# Fitting a minibinder to a Holdemania transcriptional repressor

How does a small protein cover a surface that is oily in one spot and charged in the next? Burying a hydrocarbon usually pays, but a polar group stripped of water needs a new partner. Our site, on a transcriptional repressor from Holdemania, posed both problems, with aromatic rings, charges and exposed backbone spread across helices, strands and loops.

The target sequence: MMIRRNSRQRQLILDVMRGEGIHLNADQVYQKVKQADPSIGIATVYRNLNLLTEMGEIQKFQDRSTGFMYDGNPKKHHHFYCRYCKRYFDVSFSVEEQMIRQVEDQMGVSVEDLNISLEGCCNECKDKQEKEKERGKEQWN

The starting binder, 83 residues long: GKKLLKKLKKKARKRFKRYLKIVKKSKNKKIKKKYIKKLKKAYKRMLEVLEQAAKNGENEEDAYATGRDVLMSILYYYKKDSQ

Modelled complex:
Amino acid sequence: MMIRRNSRQRQLILDVMRGEGIHLNADQVYQKVKQADPSIGIATVYRNLNLLTEMGEIQKFQDRSTGFMYDGNPKKHHHFYCRYCKRYFDVSFSVEEQMIRQVEDQMGVSVEDLNISLEGCCNECKDKQEKEKERGKEQWN
Amino acid sequence: GKKLLKKLKKKARKRFKRYLKIVKKSKNKKIKKKYIKKLKKAYKRMLEVLEQAAKNGENEEDAYATGRDVLMSILYYYKKDSQ
Repeated sequence: MMIRRNSRQRQLILDVMRGEGIHLNADQVYQKVKQADPSIGIATVYRNLNLLTEMGEIQKFQDRSTGFMYDGNPKKHHHFYCRYCKRYFDVSFSVEEQMIRQVEDQMGVSVEDLNISLEGCCNECKDKQEKEKERGKEQWN
Repeated sequence: GKKLLKKLKKKARKRFKRYLKIVKKSKNKKIKKKYIKKLKKAYKRMLEVLEQAAKNGENEEDAYATGRDVLMSILYYYKKDSQ
């Protein structure tokens, strides 16, 4: 793309999303970018997030709380949602190839994409629930 | 401009009311209350962003599209949780 101002704004957006486990909704991206460029408009940030997603520079995934979240890691990966603390965790394993192969073998199809959504209880929330359960039982005894 | 903003706000209201009607039919009171709250919050934010874009001379269609997608995502999760 030849427009230098648009390239700079897109780079600012990429910069605020750099880092492991960074997941931001569009408003959070806007607030962070606005700190570096006070003149930037919210619709401009939205447009660039969509362009970056289409270009494969970032990943966009659905969020139960705010609609969509953005991940600065362009490599396709999956997310685990904790229903209790409302946080997203990156899922780092490679079972997808086995799943895809099984479906292709069983159905005779060619799989071109896979989307996995996981939700449940993260280890911190699980530990809290177990501690609360034990306190309740001990008080009875 | 003013004409475009008015059109987009009307489109947003129509979509919000349609989704609100769908969620209000839920027989699960907990899910109904949760998703009505989510829809109202997203719609209010959508209107705020539309107004800000119009005021700042930004692309109002982009602002509308993003808000529409958020409303659609909320309805998607409502349907998934209702299964």

Every structure and outcome here was computed, not measured in an assay. At each step, a script mutated the best design so far, the parent, and the variant was compared with it.

## Glu58Leu + Thr66Ile

The predicted verdict on Glu58Leu + Thr66Ile was a severely impaired binder. In the parent, the binder's loop residue Glu58 hydrogen-bonded to the target's backbone at Ile42, Ala43 and Thr44, and to the Thr44 side chain. The binder's Thr66, in helix 3, rested on target Tyr46. Leucine cannot make those hydrogen bonds, but the variant had no reliable pose, and the two mutations could not be separated.

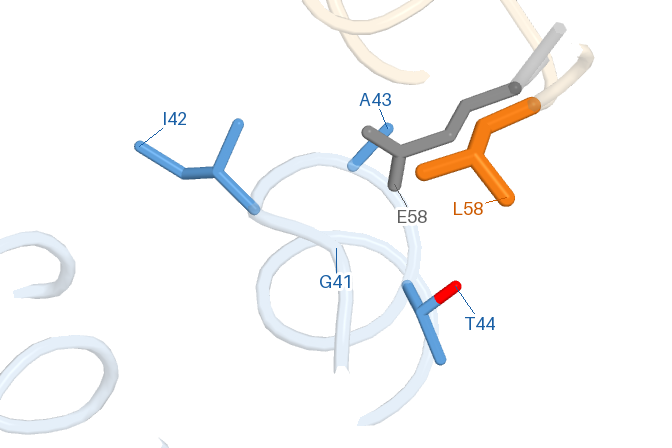
Glu58Leu beside target Gly41 to Thr44, with the old side chain gray, the new one orange and target residues blue. These views use one predicted model apiece and draw its polar contacts as dashes; a bond that most other predictions lack is treated as absent in the text.

## Ala63Val + Tyr76Glu

We looked next at Ala63Val + Tyr76Glu, and the prediction was enhanced binding. Both positions lay in helix 3. Alanine had only grazed target Ala43 and Tyr46, whereas valine packed against both and against Ile42, plausibly filling a hydrophobic gap. Glu76 hydrogen-bonded to target Gln62, where tyrosine had simply leaned. Either could have helped, and both were carried forward.

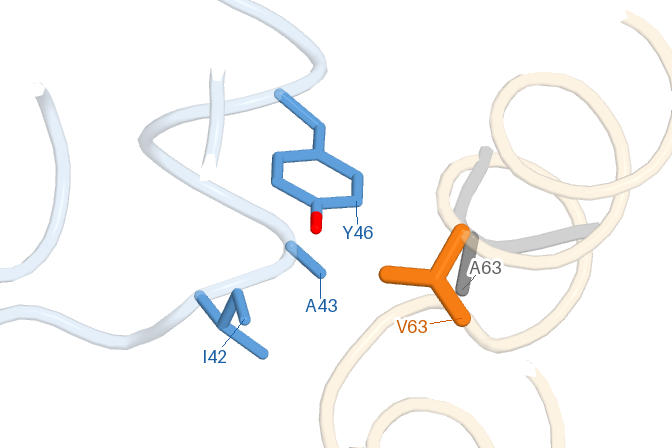
Ala63Val with target Ile42, Ala43 and Tyr46.

## Gln52Met

In the model, Gln52Met appeared to boost binding. This helix 2 glutamine had hydrogen-bonded to target Tyr30 and touched Ile42. Methionine gave up the bond but packed on both, and binder Glu58 regained a hydrogen bond to target Thr44 lost in the previous step. Covering the Tyr30 ring may have been the benefit. This became the parent.

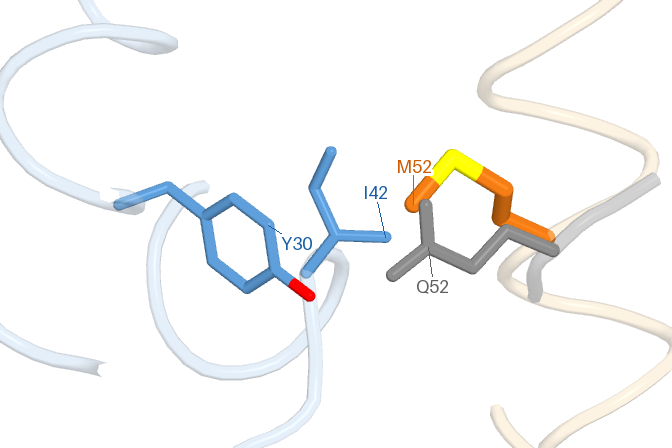
Gln52Met with target Tyr30 and Ile42.

## Val63Ala + Tyr77Gln

Val63Ala + Tyr77Gln was classed as strongly affinity-reducing in the prediction. It removed the valine from target Ala43 and Tyr46, along with a helix 3 ring that had lain across target Gln62, Asp63 and Arg64. No dependable pose emerged. Weakening two separate patches at once was perhaps too much.

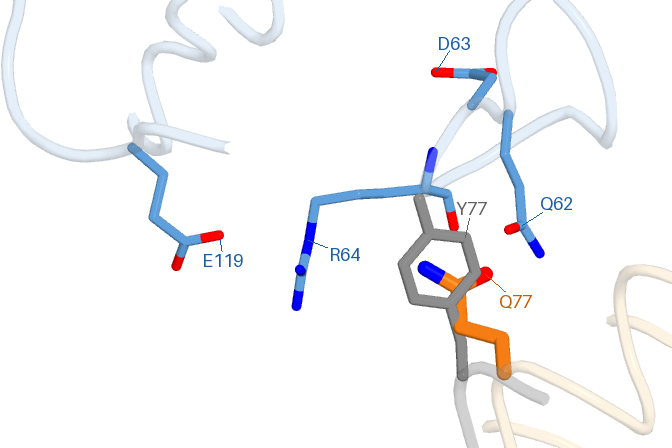
Tyr77Gln with target Gln62, Asp63, Arg64 and Glu119.

## Gly67Glu + Val70Asn + Tyr77Phe

The affinity of Gly67Glu + Val70Asn + Tyr77Phe was estimated to be higher than the parent's. The binder's Gly67 had made no lasting contact, but glutamate packed on target Tyr46 and hydrogen-bonded to it. Asn70 kept valine's contact with target Gly67, added target Thr66, and bonded to the backbone of target Phe68. Phe77 retained tyrosine's contacts, so the hydroxyl seemed dispensable. The new polar partnerships were a plausible source of the gain, and all three helix 3 mutations stayed.

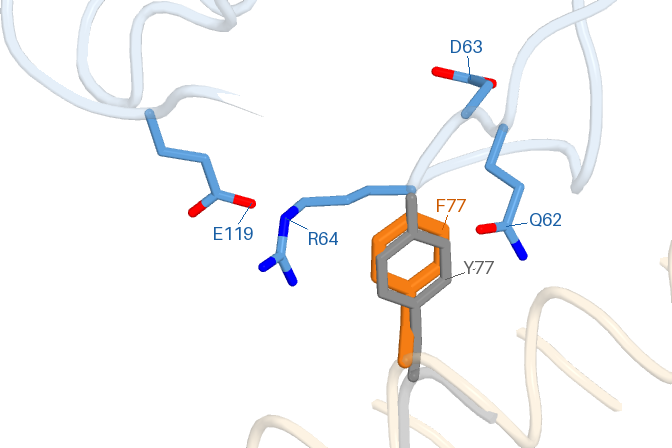
Tyr77Phe with target Gln62, Asp63, Arg64 and Glu119.

## Ala53Ile

As for Ala53Ile, predicted binding suffered badly. This helix 2 alanine had just brushed target Ile42 and Ala43. Isoleucine packed on Ala43, but binder Glu58 lost its hydrogen bonds to the target's Ile42 backbone and to Thr44. The added bulk apparently displaced that glutamate, so one new contact came at a high price.

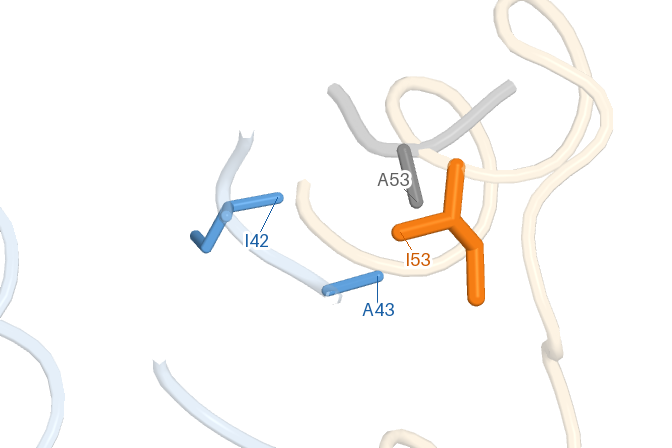
Ala53Ile with target Ile42 and Ala43.

## Glu58Asp + Asp62Glu + Phe77Leu

For Glu58Asp + Asp62Glu + Phe77Leu, the computed verdict was a greatly impaired binder. Both charges survived, but their reach changed: shorter at binder position 58, and longer at 62, where a helix 3 aspartate had formed a salt bridge with target Arg47. Leucine also replaced the ring beside target Arg64. Without a trustworthy pose, altered reach remained only a suspect.

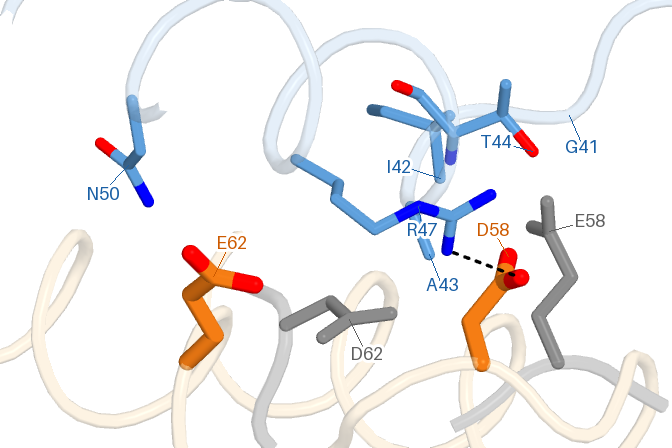
Glu58Asp + Asp62Glu with target Gly41 to Thr44, Arg47 and Asn50.

## Val63Ala + Asn70Gly + Ile74Ala

The predicted call on Val63Ala + Asn70Gly + Ile74Ala was reduced binding. All three trimmed helix 3. Ala63 lost target Ile42 and scarcely reached Ala43 and Tyr46, Gly70 lost the bond to the target's Phe68 backbone, and Ala74 gave up faint contacts with target Ser65 and Gly67. The helix presumably fitted less snugly, though no single loss could be blamed.

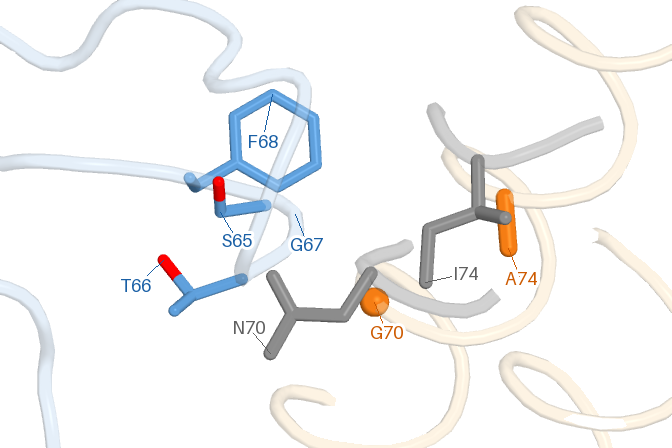
Asn70Gly + Ile74Ala with target Ser65 to Phe68.

## Tyr35Gln + Glu58Pro + Val63Leu

By the calculation, Tyr35Gln + Glu58Pro + Val63Leu appeared to compromise binding heavily. Binder Tyr35, in helix 2, had made only glancing contact with target Arg64. Proline removed the loop's carboxylate and restricted its backbone, while leucine put more bulk where valine had met target Ile42, Ala43 and Tyr46. Either could have been disruptive, but there was no credible pose to inspect.

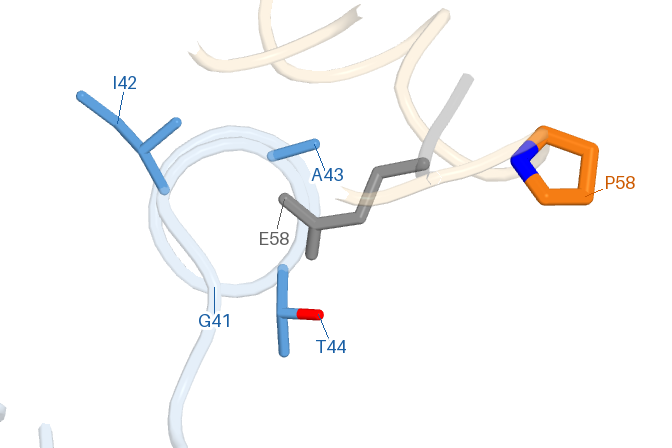
Glu58Pro, laid onto the parent's pose, with target Gly41 to Thr44.

## Glu58His + Asp62Ile + Glu67Ile

The predicted classification of Glu58His + Asp62Ile + Glu67Ile was sharply affinity-reducing. Three binder carboxylates disappeared together, the partners of the target's Ile42 to Thr44 backbone, Arg47 and Tyr46. The model could not place this variant with confidence. Leaving so many polar groups unpartnered was a likely reason.

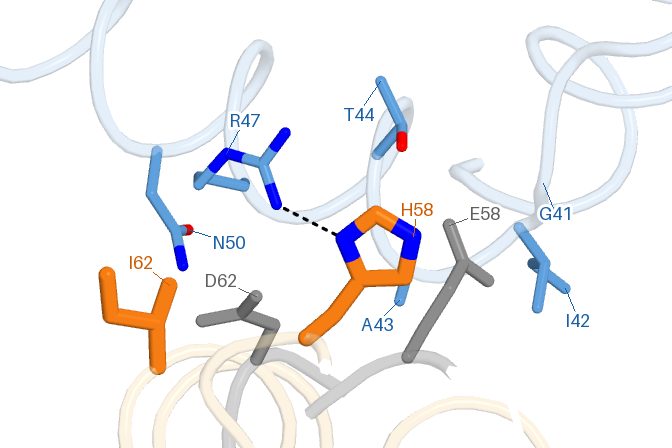
Glu58His + Asp62Ile with target Gly41 to Thr44, Arg47 and Asn50.

## Met72Glu

The affinity of Met72Glu was estimated to be close to the parent's. Neither side chain at this helix 3 position made steady contact with the target, which probably explained why a new charge mattered so little. The parent was retained.

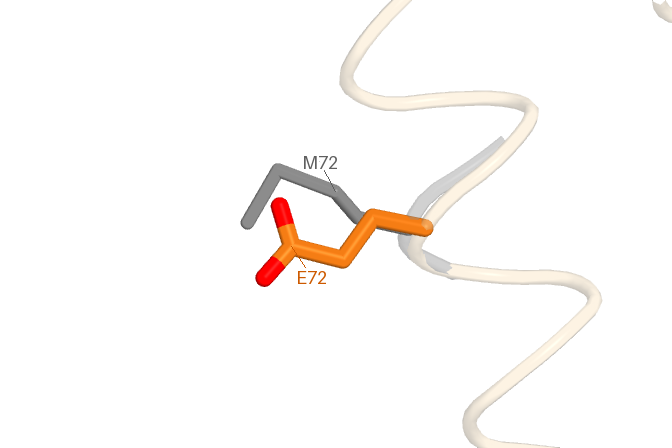
Met72Glu, with no target residue near enough to draw.

## Lys34Ala + Met52Glu + Thr66Val

With Lys34Ala + Met52Glu + Thr66Val, modelled binding improved. Binder position 34, in helix 2, had no stable contact before or after. Glu52 kept methionine's packing on target Tyr30 and Ile42 and added a hydrogen bond to Tyr30. Val66 stayed on target Tyr46 but dropped threonine's bond to target Asn50. With one bond gained and another lost, the contacts did not settle the cause. All three were carried forward.

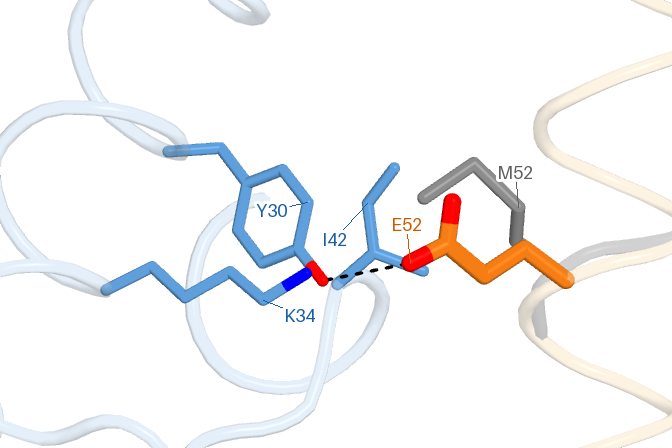
Met52Glu with target Tyr30, Lys34 and Ile42.

## Ile31Leu + Glu52Met + Leu75Phe

The prediction for Ile31Leu + Glu52Met + Leu75Phe was an essentially equivalent binder. Binder positions 31 and 75, in helices 2 and 3, stayed out of steady contact. Methionine again packed on target Tyr30 and Ile42 without the hydrogen bond, suggesting that the packing shared by both side chains mattered more than the bond. The parent kept Glu52.

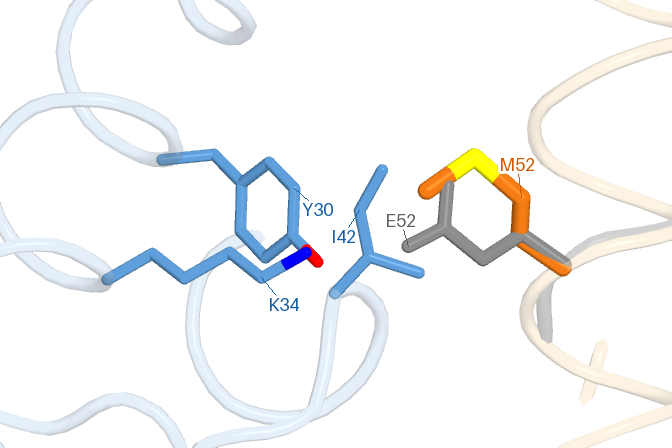
Glu52Met with target Tyr30, Lys34 and Ile42.

## Glu52Asp + Glu67Gly + Asp69Asn

We then examined Glu52Asp + Glu67Gly + Asp69Asn, where the predicted call was weaker binding. Asp52 left target Tyr30 and bonded to the backbone of Ile42 and Ala43, while binder Glu58 lost its Ile42 bond, as though the two acids competed. The binder's Gly67 lost target Tyr46. In helix 3, Asn69 lacked aspartate's salt bridge to target Lys60 and hardly met Phe68. The new contacts apparently did not repay these losses.

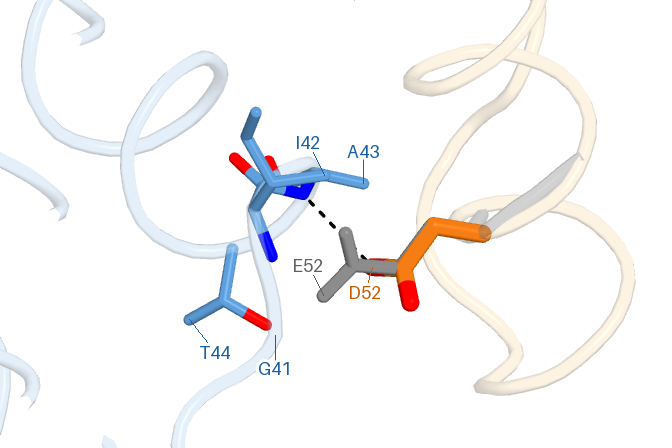
Glu52Asp, with the old binder laid onto the new pose, beside target Gly41 to Thr44.

## Lys38His + Val66Ile + Phe77Leu

In the model, Lys38His + Val66Ile + Phe77Leu appeared roughly neutral. In helix 2, His38 traded lysine's bond to the target's Arg64 backbone for packing on Arg64 and Ser65. Ile66 touched target Asn50 as well as Tyr46, and Leu77 kept phenylalanine's partners. Salt bridges to target Asp27 and Lys60 were lost, so gains and losses may have cancelled. The parent stood, but Ile66 and Leu77 looked like unlikely culprits for the earlier collapses.

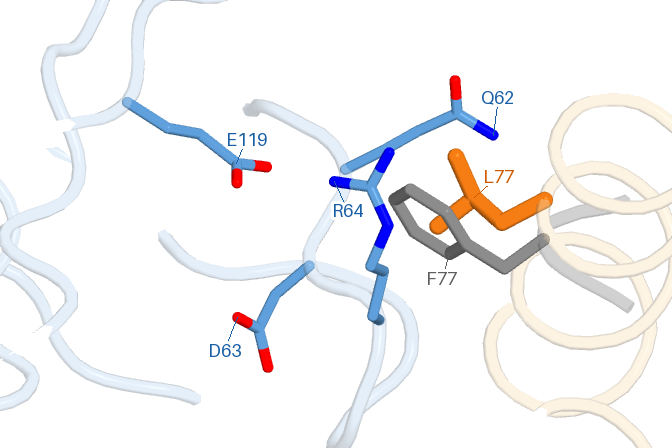
Phe77Leu with target Gln62, Asp63, Arg64 and Glu119.

## Glu58Trp + Glu67Asp + Asp69Ser

Glu58Trp + Glu67Asp + Asp69Ser was classed, by prediction, as markedly affinity-reducing. Tryptophan lay on target Ala43 and Thr44 with none of glutamate's hydrogen bonds. The shorter Asp67 no longer engaged target Tyr46, and Ser69 kept target Phe68 but lost Lys60. Binder Glu52 also came away from target Tyr30. Bulk seemed a poor substitute for these polar links.

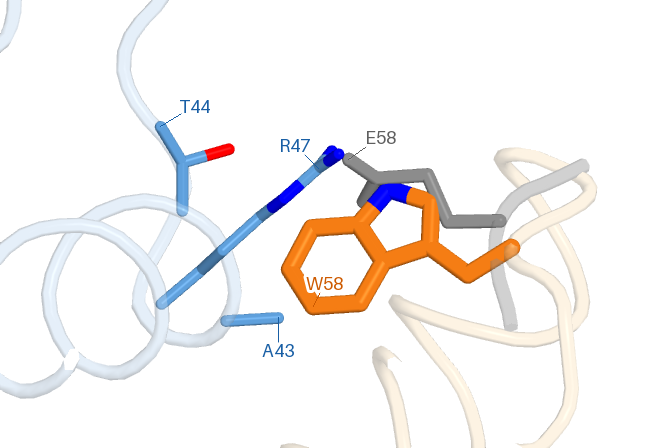
Glu58Trp, with the old binder laid onto the new pose, beside target Ala43, Thr44 and Arg47.

## Arg45Lys + Glu58Asp + Ser73Thr

The affinity of Arg45Lys + Glu58Asp + Ser73Thr was estimated to be lower than the parent's. Lys45, in helix 2, preserved the salt bridge to target Asp27. Asp58 still bonded to the target's Ile42 and Ala43 backbone but missed Thr44. In helix 3, Thr73 touched target Gln62 and Gly67 without serine's hydrogen bonds to them. Either set of missing bonds could have explained the decline.

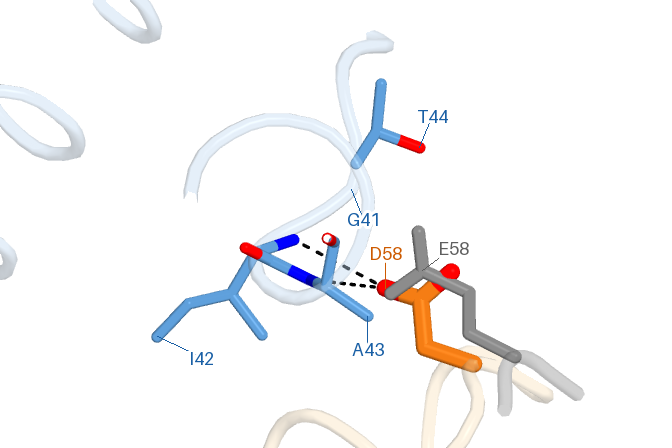
Glu58Asp with target Gly41 to Thr44.

## Glu58Leu

With Glu58Leu alone, predicted binding suffered severely. Leucine made only marginal contact with target Ala43, all of glutamate's hydrogen bonds vanished, and binder Asp62 lost its salt bridge to target Arg47. This step isolated position 58. The first turn of a helix exposes backbone NH groups, and the glutamate most likely capped those of target Ile42 to Thr44. That would fit the predicted losses in every variant lacking it, including those with the shorter aspartate.

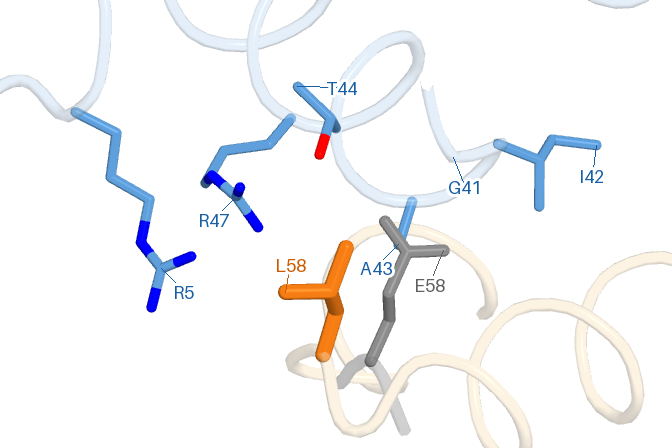
Glu58Leu with target Arg5, Gly41 to Thr44 and Arg47.

## The final design

The best design overall emerged from the Lys34Ala + Met52Glu + Thr66Val step. Relative to the start, it carried Lys34Ala + Gln52Glu + Ala63Val + Thr66Val + Gly67Glu + Val70Asn + Tyr76Glu + Tyr77Phe. Its predicted binding was far better, and its interface was modelled with confidence.

The final sequence: GKKLLKKLKKKARKRFKRYLKIVKKSKNKKIKKAYIKKLKKAYKRMLEVLEEAAKNGENEEDVYAVERDNLMSILEFYKKDSQ

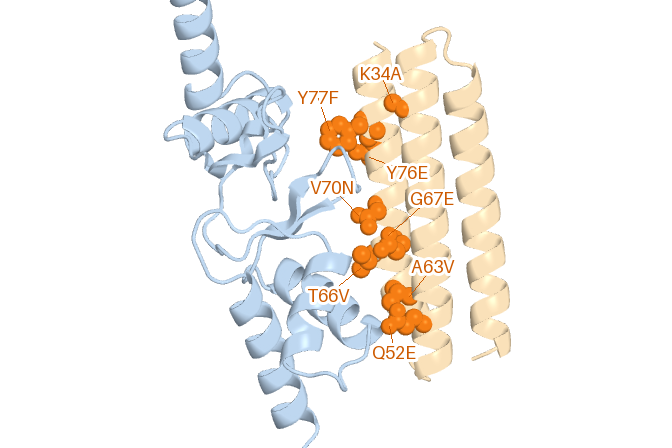
The final complex, with the target pale blue, the binder pale orange and side chains that differ from the start as orange spheres.

## What this target wants

Above all, the predictions favored glutamate at binder position 58, capping the target's Ile42 to Thr44 backbone, with a small residue at 53 leaving it room. Nearby, they favored valine at 63 against target Ile42, Ala43 and Tyr46, and methionine or glutamate at 52 to cover target Tyr30. Valine or isoleucine at 66 and glutamate at 67 suited target Tyr46.

Elsewhere the evidence came from grouped mutations. The favored designs paired binder Arg45, Asp62 and Asp69 with target Asp27, Arg47 and Lys60, and kept binder Lys38 and the untested Asp81 beside target Arg64. Binder Asn70, Ser73 and Glu76 supplied hydrogen bonds along the target's Gln62 to Phe68 stretch, with phenylalanine or leucine at 77 lying across it.

The predictions disfavored replacing or crowding binder Glu58, shortening the acids that reached for the target's tyrosines, and stripping several packing side chains from helix 3 at once.